# Mutating a nanobody against the RNA-binding protein KhpA

Target, KhpA from the Terrabacteria group (possibly a single domain): MGKVREALEYLVRGMVDHPDEVHVSEAEDGETTVYAIWVHEADKGRVIGRSGQTANALRQVAYAIAAKHGKRIRIDIVS

Starting nanobody, numbered sequentially rather than by an antibody scheme: QVQLQESGGGLVQAGGSLRLSCAASGYSLSLLEVGWYRQAPGKEREFVAAIDVSGSTYYADSVKGRFTISRDNAKNTVYLQMNSLKPEDTAVYYCAAYDVTSYGTTYWGQGTQVTVSS

This is the structural model for those sequences.
């Protein structure tokens, strides 16, 4: 499902200092689709946010999109 | 545990081509996202290209149309075909792999030098 990947990529590129270093990949791990968010190491703290709040917000948006298709997903923030 | 070995770097004239290889041992590359990153002296490491488990490919804008990433599962190897090389492509190129079952563990190779002379 490309909508989750595209949404995450769009949002993350908008919040980081190195948007051209951002990509979001997709893979299957059993029944779960894993979206790996790659960012520049200097931007990782921005994407996670204080107490993980930004990462959690990104996950909640992604979960809402995925719920339309009944898919279990996981969001990994990678650097 | 994944171990990665880059090869194929060298000295080449501008406009030339090189093919980098990233061979893995200890795990199947068909289960990993694999990417290439590069770092020139005094600069930050930057993304070049990646191929995910599904076979989708991703490229930095600076290399689109010139570089092609591919995977050969039978040889457990990822390739980066670099065409129309420019002096600004000079860097150490690193292979990196991400295993989705390991919750964010990234494995890095030791790097291979690419030098493009004008």

The site lay mainly on the target's strands, taking in His23 to Ala27, Val34, Ala36, Trp38, Arg74, Asp76 and Val78. The nanobody met it with all three CDR loops, while its framework reached the target's Glu21 and His40. Every structure and binding outcome here came from modeling, not measurement.

## 1. p.Tyr58Arg

Against the starting design, p.Tyr58Arg ranked lower for predicted binding. In CDR2, Tyr58 had rested on the target's His23 and Ser25. Arginine gave no reliable pose, perhaps because a flexible, charged chain replaces a flat ring poorly. Tyr58 stayed.

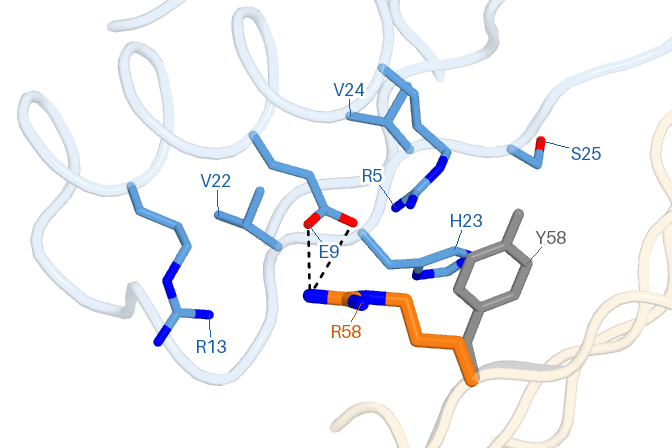
Close-up of p.Tyr58Arg near the target's His23, Val24 and Ser25, with the old side chain gray, the new one orange and target residues blue. In every panel, a dashed line is a polar contact in that particular model; only those that persist from model to model count as bonds in the text.

## 2. p.Tyr98Asn

The p.Tyr98Asn mutation was expected to weaken binding and was dropped. Tyr98 in CDR3 had packed against the target's Ala36, Trp38, Asp76 and Val78 and hydrogen-bonded to Asp76. The variant could not be placed with confidence; a small amide probably cannot cover that largely hydrophobic patch.

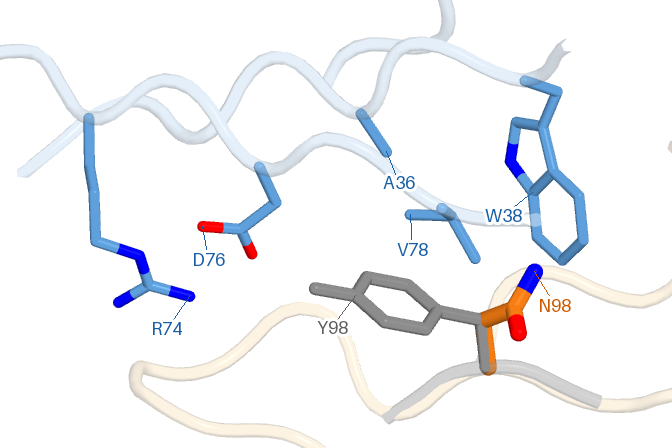
The p.Tyr98Asn variant laid onto the earlier pose, with the target's Ala36, Trp38, Asp76 and Val78.

## 3. p.Glu33Asp

For p.Glu33Asp, the prediction was poorer binding. Glu33 in CDR1 had hydrogen-bonded to the target's His23, Ser25 and Trp38, also leaning on Trp38. Aspartate keeps the charge but is one methylene shorter, so the uncertain pose suggested a problem of reach. Glu33 remained.

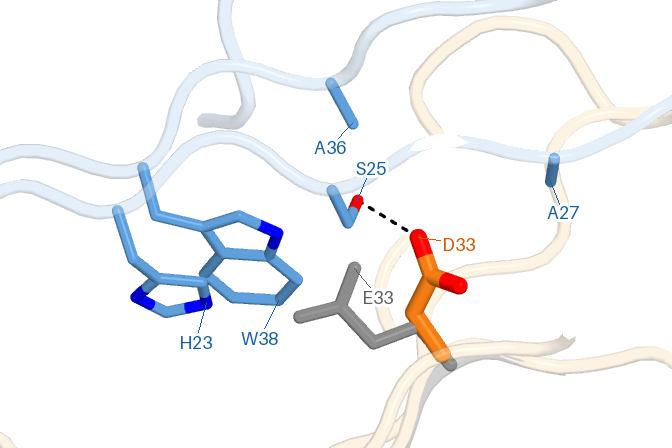
Close-up of p.Glu33Asp with the target's His23, Ser25 and Trp38.

## 4. p.Glu33Tyr

With p.Glu33Tyr, the nanobody was predicted to be better able to bind, and this became the working design. Tyrosine kept only the hydrogen bond to the target's His23, but packed against His23, Ser25 and Trp38 together. That broader coverage apparently outweighed the lost bonds and two contacts lost elsewhere: binder Tyr37 with Trp38, and binder Tyr98 with Ala36.

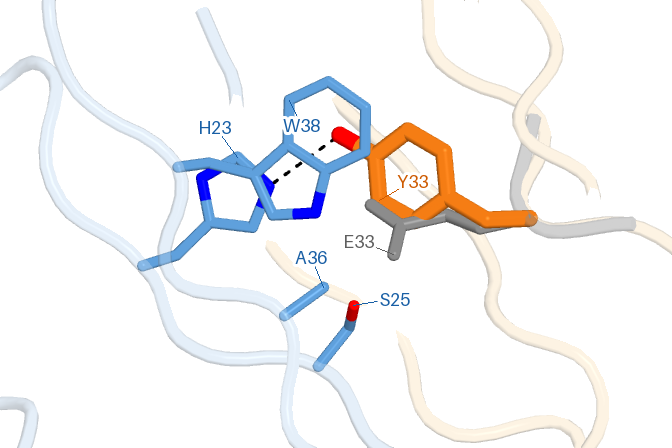
Close-up of p.Glu33Tyr with the target's His23, Ser25 and Trp38.

## 5. p.Tyr58Glu

Predicted binding deteriorated sharply after p.Tyr58Glu, which was discarded. In the working design, Tyr58 lay along the target's His23, Val24 and Ser25 and hydrogen-bonded to the Val24 backbone. Glutamate yielded no dependable pose. With both charges now disfavored, the missing ring seemed the likelier cause.

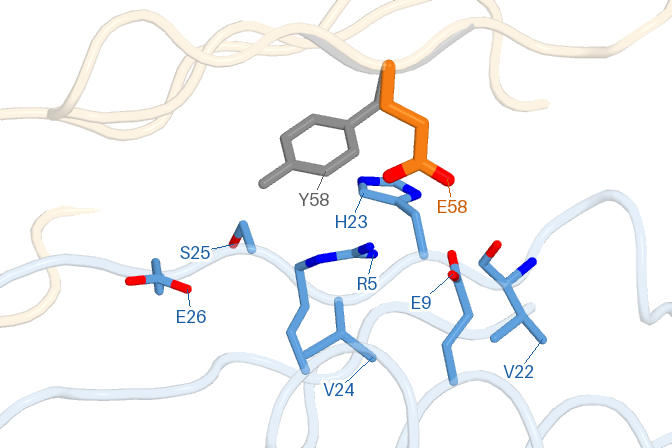
The p.Tyr58Glu variant laid onto the earlier pose, with the target's His23, Val24 and Ser25.

## 6. p.Tyr33Val

Compared with the working design, p.Tyr33Val ranked far lower for predicted binding, so Tyr33 stayed. The modeled pose was unreliable. Valine is hydrophobic, but it cannot hydrogen-bond to the target's His23 through its side chain and is probably too short to span His23, Ser25 and Trp38.

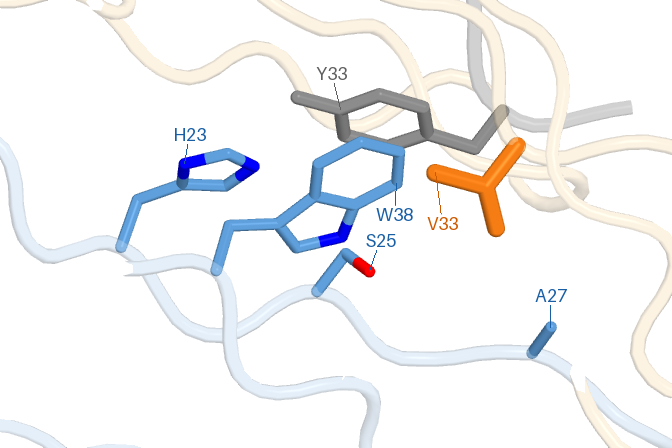
Close-up of p.Tyr33Val with the target's His23, Ser25 and Trp38.

## 7. p.Tyr58Gly

There was reason to expect much weaker binding from p.Tyr58Gly, and it was set aside. Glycine removed the side chain that had covered the target's His23 to Ser25, and no convincing pose emerged. Lost packing, perhaps with a floppier backbone, would account for this.

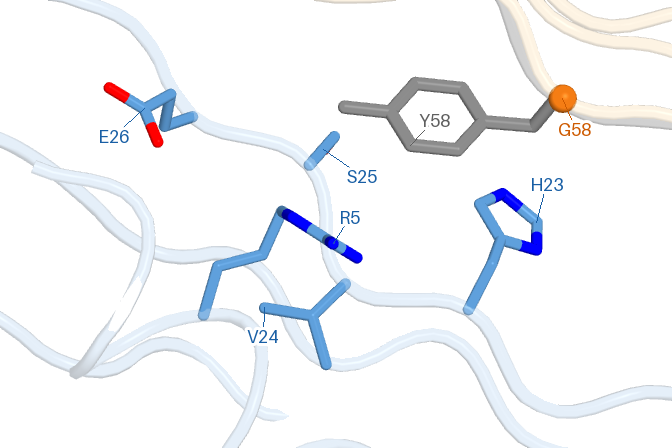
The p.Tyr58Gly variant laid onto the earlier pose, with the target's His23, Val24 and Ser25.

## 8. p.Ser56Arg

The computed verdict on p.Ser56Arg was improved binding, and it joined the working design. Ser56 in CDR2 had made no consistent contact, whereas arginine reached Arg5 on a target helix and packed against it. This brought two positive charges close, but guanidinium groups can stack, and the added contact may have outweighed the repulsion.

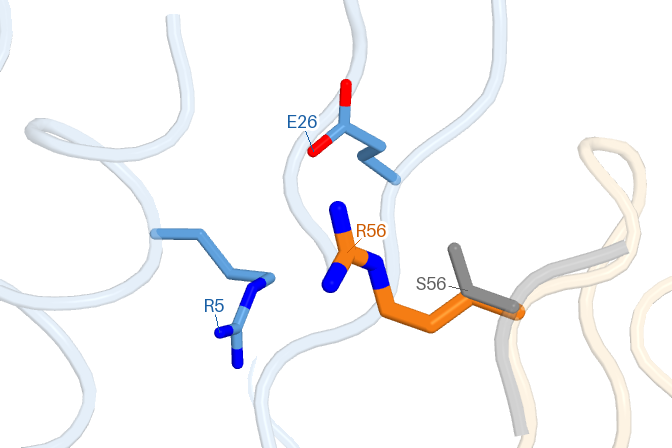
Close-up of p.Ser56Arg with the target's Arg5 and Glu26.

## 9. p.Val53Thr + p.Tyr58Phe

The p.Val53Thr + p.Tyr58Phe variant was predicted to bind better, and both CDR2 mutations were carried forward. Threonine kept valine's packing on the target's Ala27 and added a hydrogen bond to the Glu26 backbone. Phenylalanine still covered His23 to Ser25 but gave up the bond to Val24, suggesting that the ring mattered more than the hydroxyl.

Elsewhere, binder Arg56 gained a salt bridge with the target's Glu26, and binder Tyr98 regained Ala36. Neither mutation was tried alone, so the credit could not be divided.

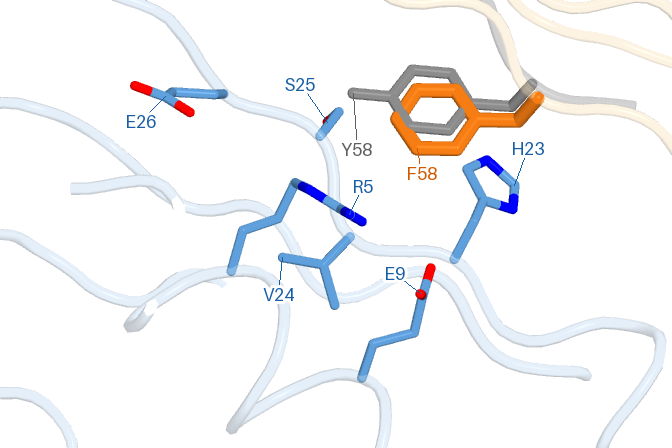
Close-up of p.Tyr58Phe with the target's His23, Val24, Ser25 and Glu26.

## 10. p.Val100Leu

Modeled binding fell steeply after p.Val100Leu, so Val100 was retained. This CDR3 valine had sat against the target's Ala27 and Val34, its backbone hydrogen-bonded to Arg74. Leucine left the pose unresolved; its longer, differently branched side chain may not fit there.

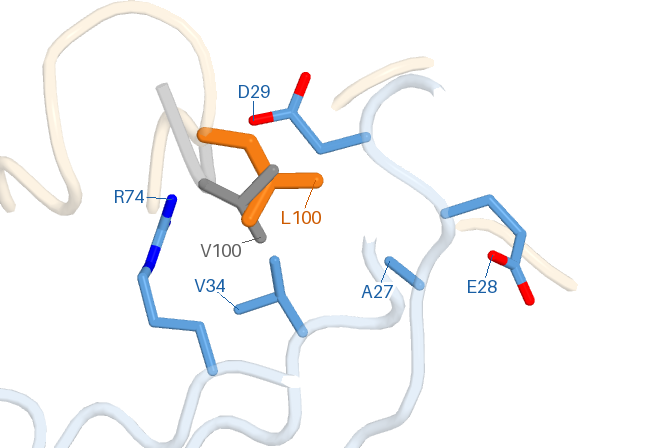
Close-up of p.Val100Leu with the target's Ala27, Val34 and Arg74.

## 11. p.Tyr33Asn + p.Tyr98Trp

The p.Tyr33Asn + p.Tyr98Trp variant ranked far below the working design for predicted binding, and neither mutation was kept. Both tyrosines had packed on the target's Trp38, with Tyr33 hydrogen-bonded to His23 and Tyr98 to Asp76. No trustworthy pose remained. Asparagine may have been too short or tryptophan too bulky, but their effects could not be separated.

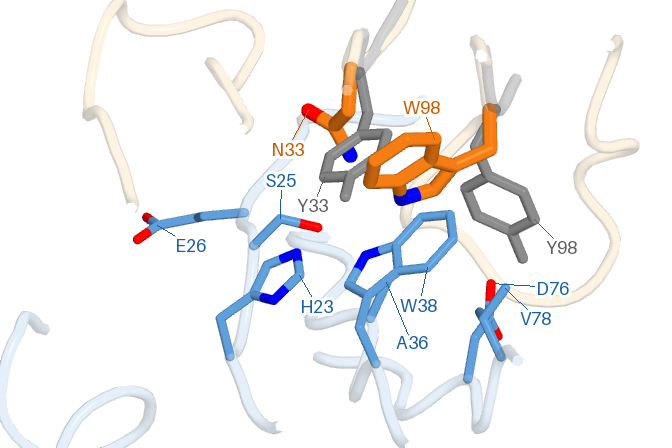
The p.Tyr33Asn + p.Tyr98Trp variant laid onto the earlier pose, with the target's His23, Trp38, Asp76 and Val78.

## 12. p.Tyr33Asp

The p.Tyr33Asp mutation was expected to make binding much weaker and was rejected. Aspartate touched and hydrogen-bonded to the target's Ser25 but lost His23 and Trp38, again suggesting insufficient reach. New packing by binder Tyr37, Phe47 and Ala50, on Trp38, Glu21 and His23 respectively, evidently did not compensate.

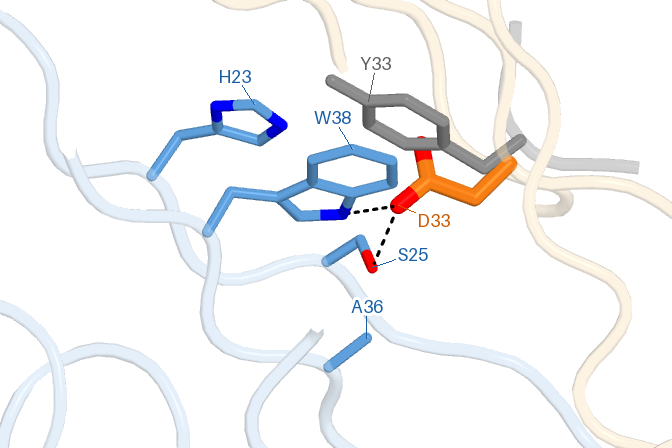
Close-up of p.Tyr33Asp with the target's His23, Ser25 and Trp38.

## 13. p.Asp52Val

For p.Asp52Val, the forecast was far poorer binding, and Asp52 stayed. This CDR2 aspartate had packed on the target's Ser25 and hydrogen-bonded to the Glu26 backbone. Valine produced no credible pose, plausibly because a nonpolar side chain cannot satisfy that backbone group.

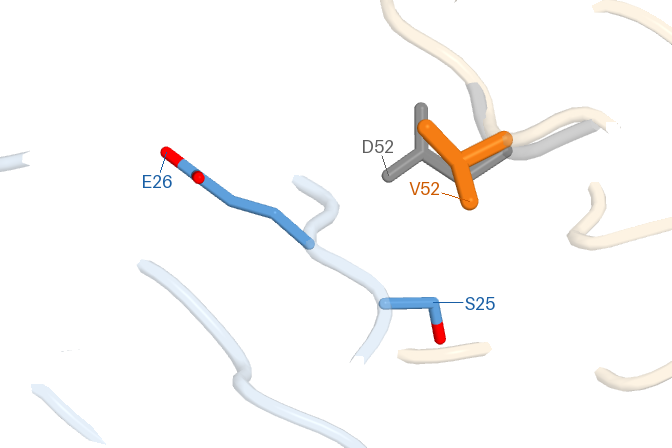
The p.Asp52Val variant laid onto the earlier pose, with the target's Ser25 and Glu26.

## 14. p.Tyr103Arg

The p.Tyr103Arg mutation was predicted to leave the nanobody about as able to bind, and was not adopted. Tyr103 in CDR3 had only grazed the target's Arg74. Arginine packed against it and formed a salt bridge with Asp76. Those gains may have been offset by repulsion from Arg74 and two losses: binder Thr53's bond to Glu26 and binder Tyr98's contact with Ala36.

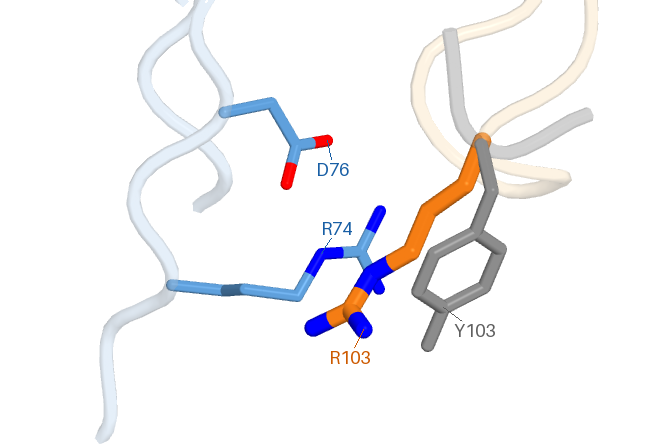
Close-up of p.Tyr103Arg with the target's Arg74 and Asp76.

## 15. p.Tyr33Arg

Predicted binding worsened greatly after p.Tyr33Arg, so Tyr33 remained. Arginine packed on the target's Trp38 and hydrogen-bonded to Ser25, but missed His23. Binder Asp52 lost its contacts with Ser25 and Glu26, and binder Phe47 traded its backbone bond to Glu21 for packing. Length alone seemed insufficient at position 33.

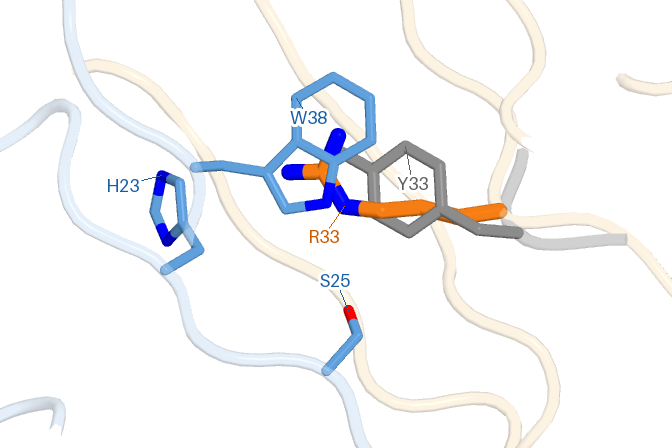
Close-up of p.Tyr33Arg with the target's His23, Ser25 and Trp38.

## 16. p.Ser54Asn

Set against the working design, p.Ser54Asn ranked higher for predicted binding and was kept. At this CDR2 position, serine and asparagine both merely brushed the target's Glu26, and binder Arg56 lost its salt bridge to that residue. The contacts did not explain the gain.

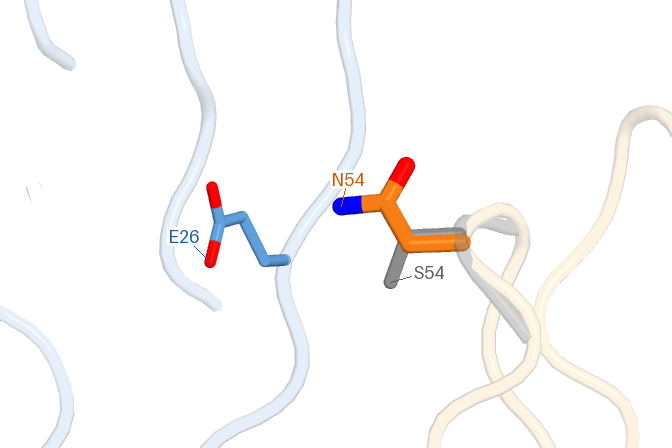
Close-up of p.Ser54Asn with the target's Glu26.

## The resulting design

The best design carried p.Glu33Tyr + p.Val53Thr + p.Ser54Asn + p.Ser56Arg + p.Tyr58Phe. It ranked far above the start for predicted binding, with moderate confidence in its modeled interface.

Final sequence: QVQLQESGGGLVQAGGSLRLSCAASGYSLSLLYVGWYRQAPGKEREFVAAIDTNGRTFYADSVKGRFTISRDNAKNTVYLQMNSLKPEDTAVYYCAAYDVTSYGTTYWGQGTQVTVSS

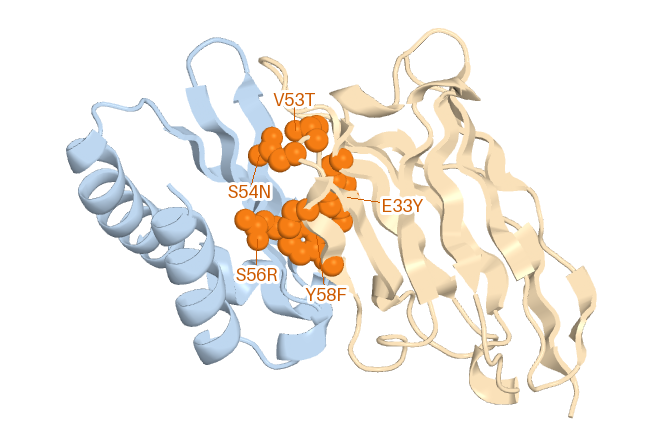
The whole final complex, with the target pale blue, the binder pale orange and side chains that differ from the start as orange spheres.

## What this target wants

The predictions favored aromatic rings laid across the target's strands: Tyr33 spanning His23, Ser25 and Trp38; phenylalanine or tyrosine at 58 along His23 to Ser25; and Tyr98 covering Ala36, Trp38 and Val78 while bonding to Asp76. Around these, they favored small polar side chains at the target's Glu26 backbone (Asp52 and, less certainly, Thr53) and compact Val100 against Ala27 and Val34. At the rim, Arg56 beside the target's Arg5 helped, as did Asn54, for unclear reasons. Framework Glu44 and Phe47 hydrogen-bonded to the target's His40 and Glu21 but were never varied.

The predictions argued against short side chains or arginine at 33, charge or glycine at 58, asparagine at 98, valine at 52 and leucine at 100. They rewarded well-fitted rings more consistently than added salt bridges.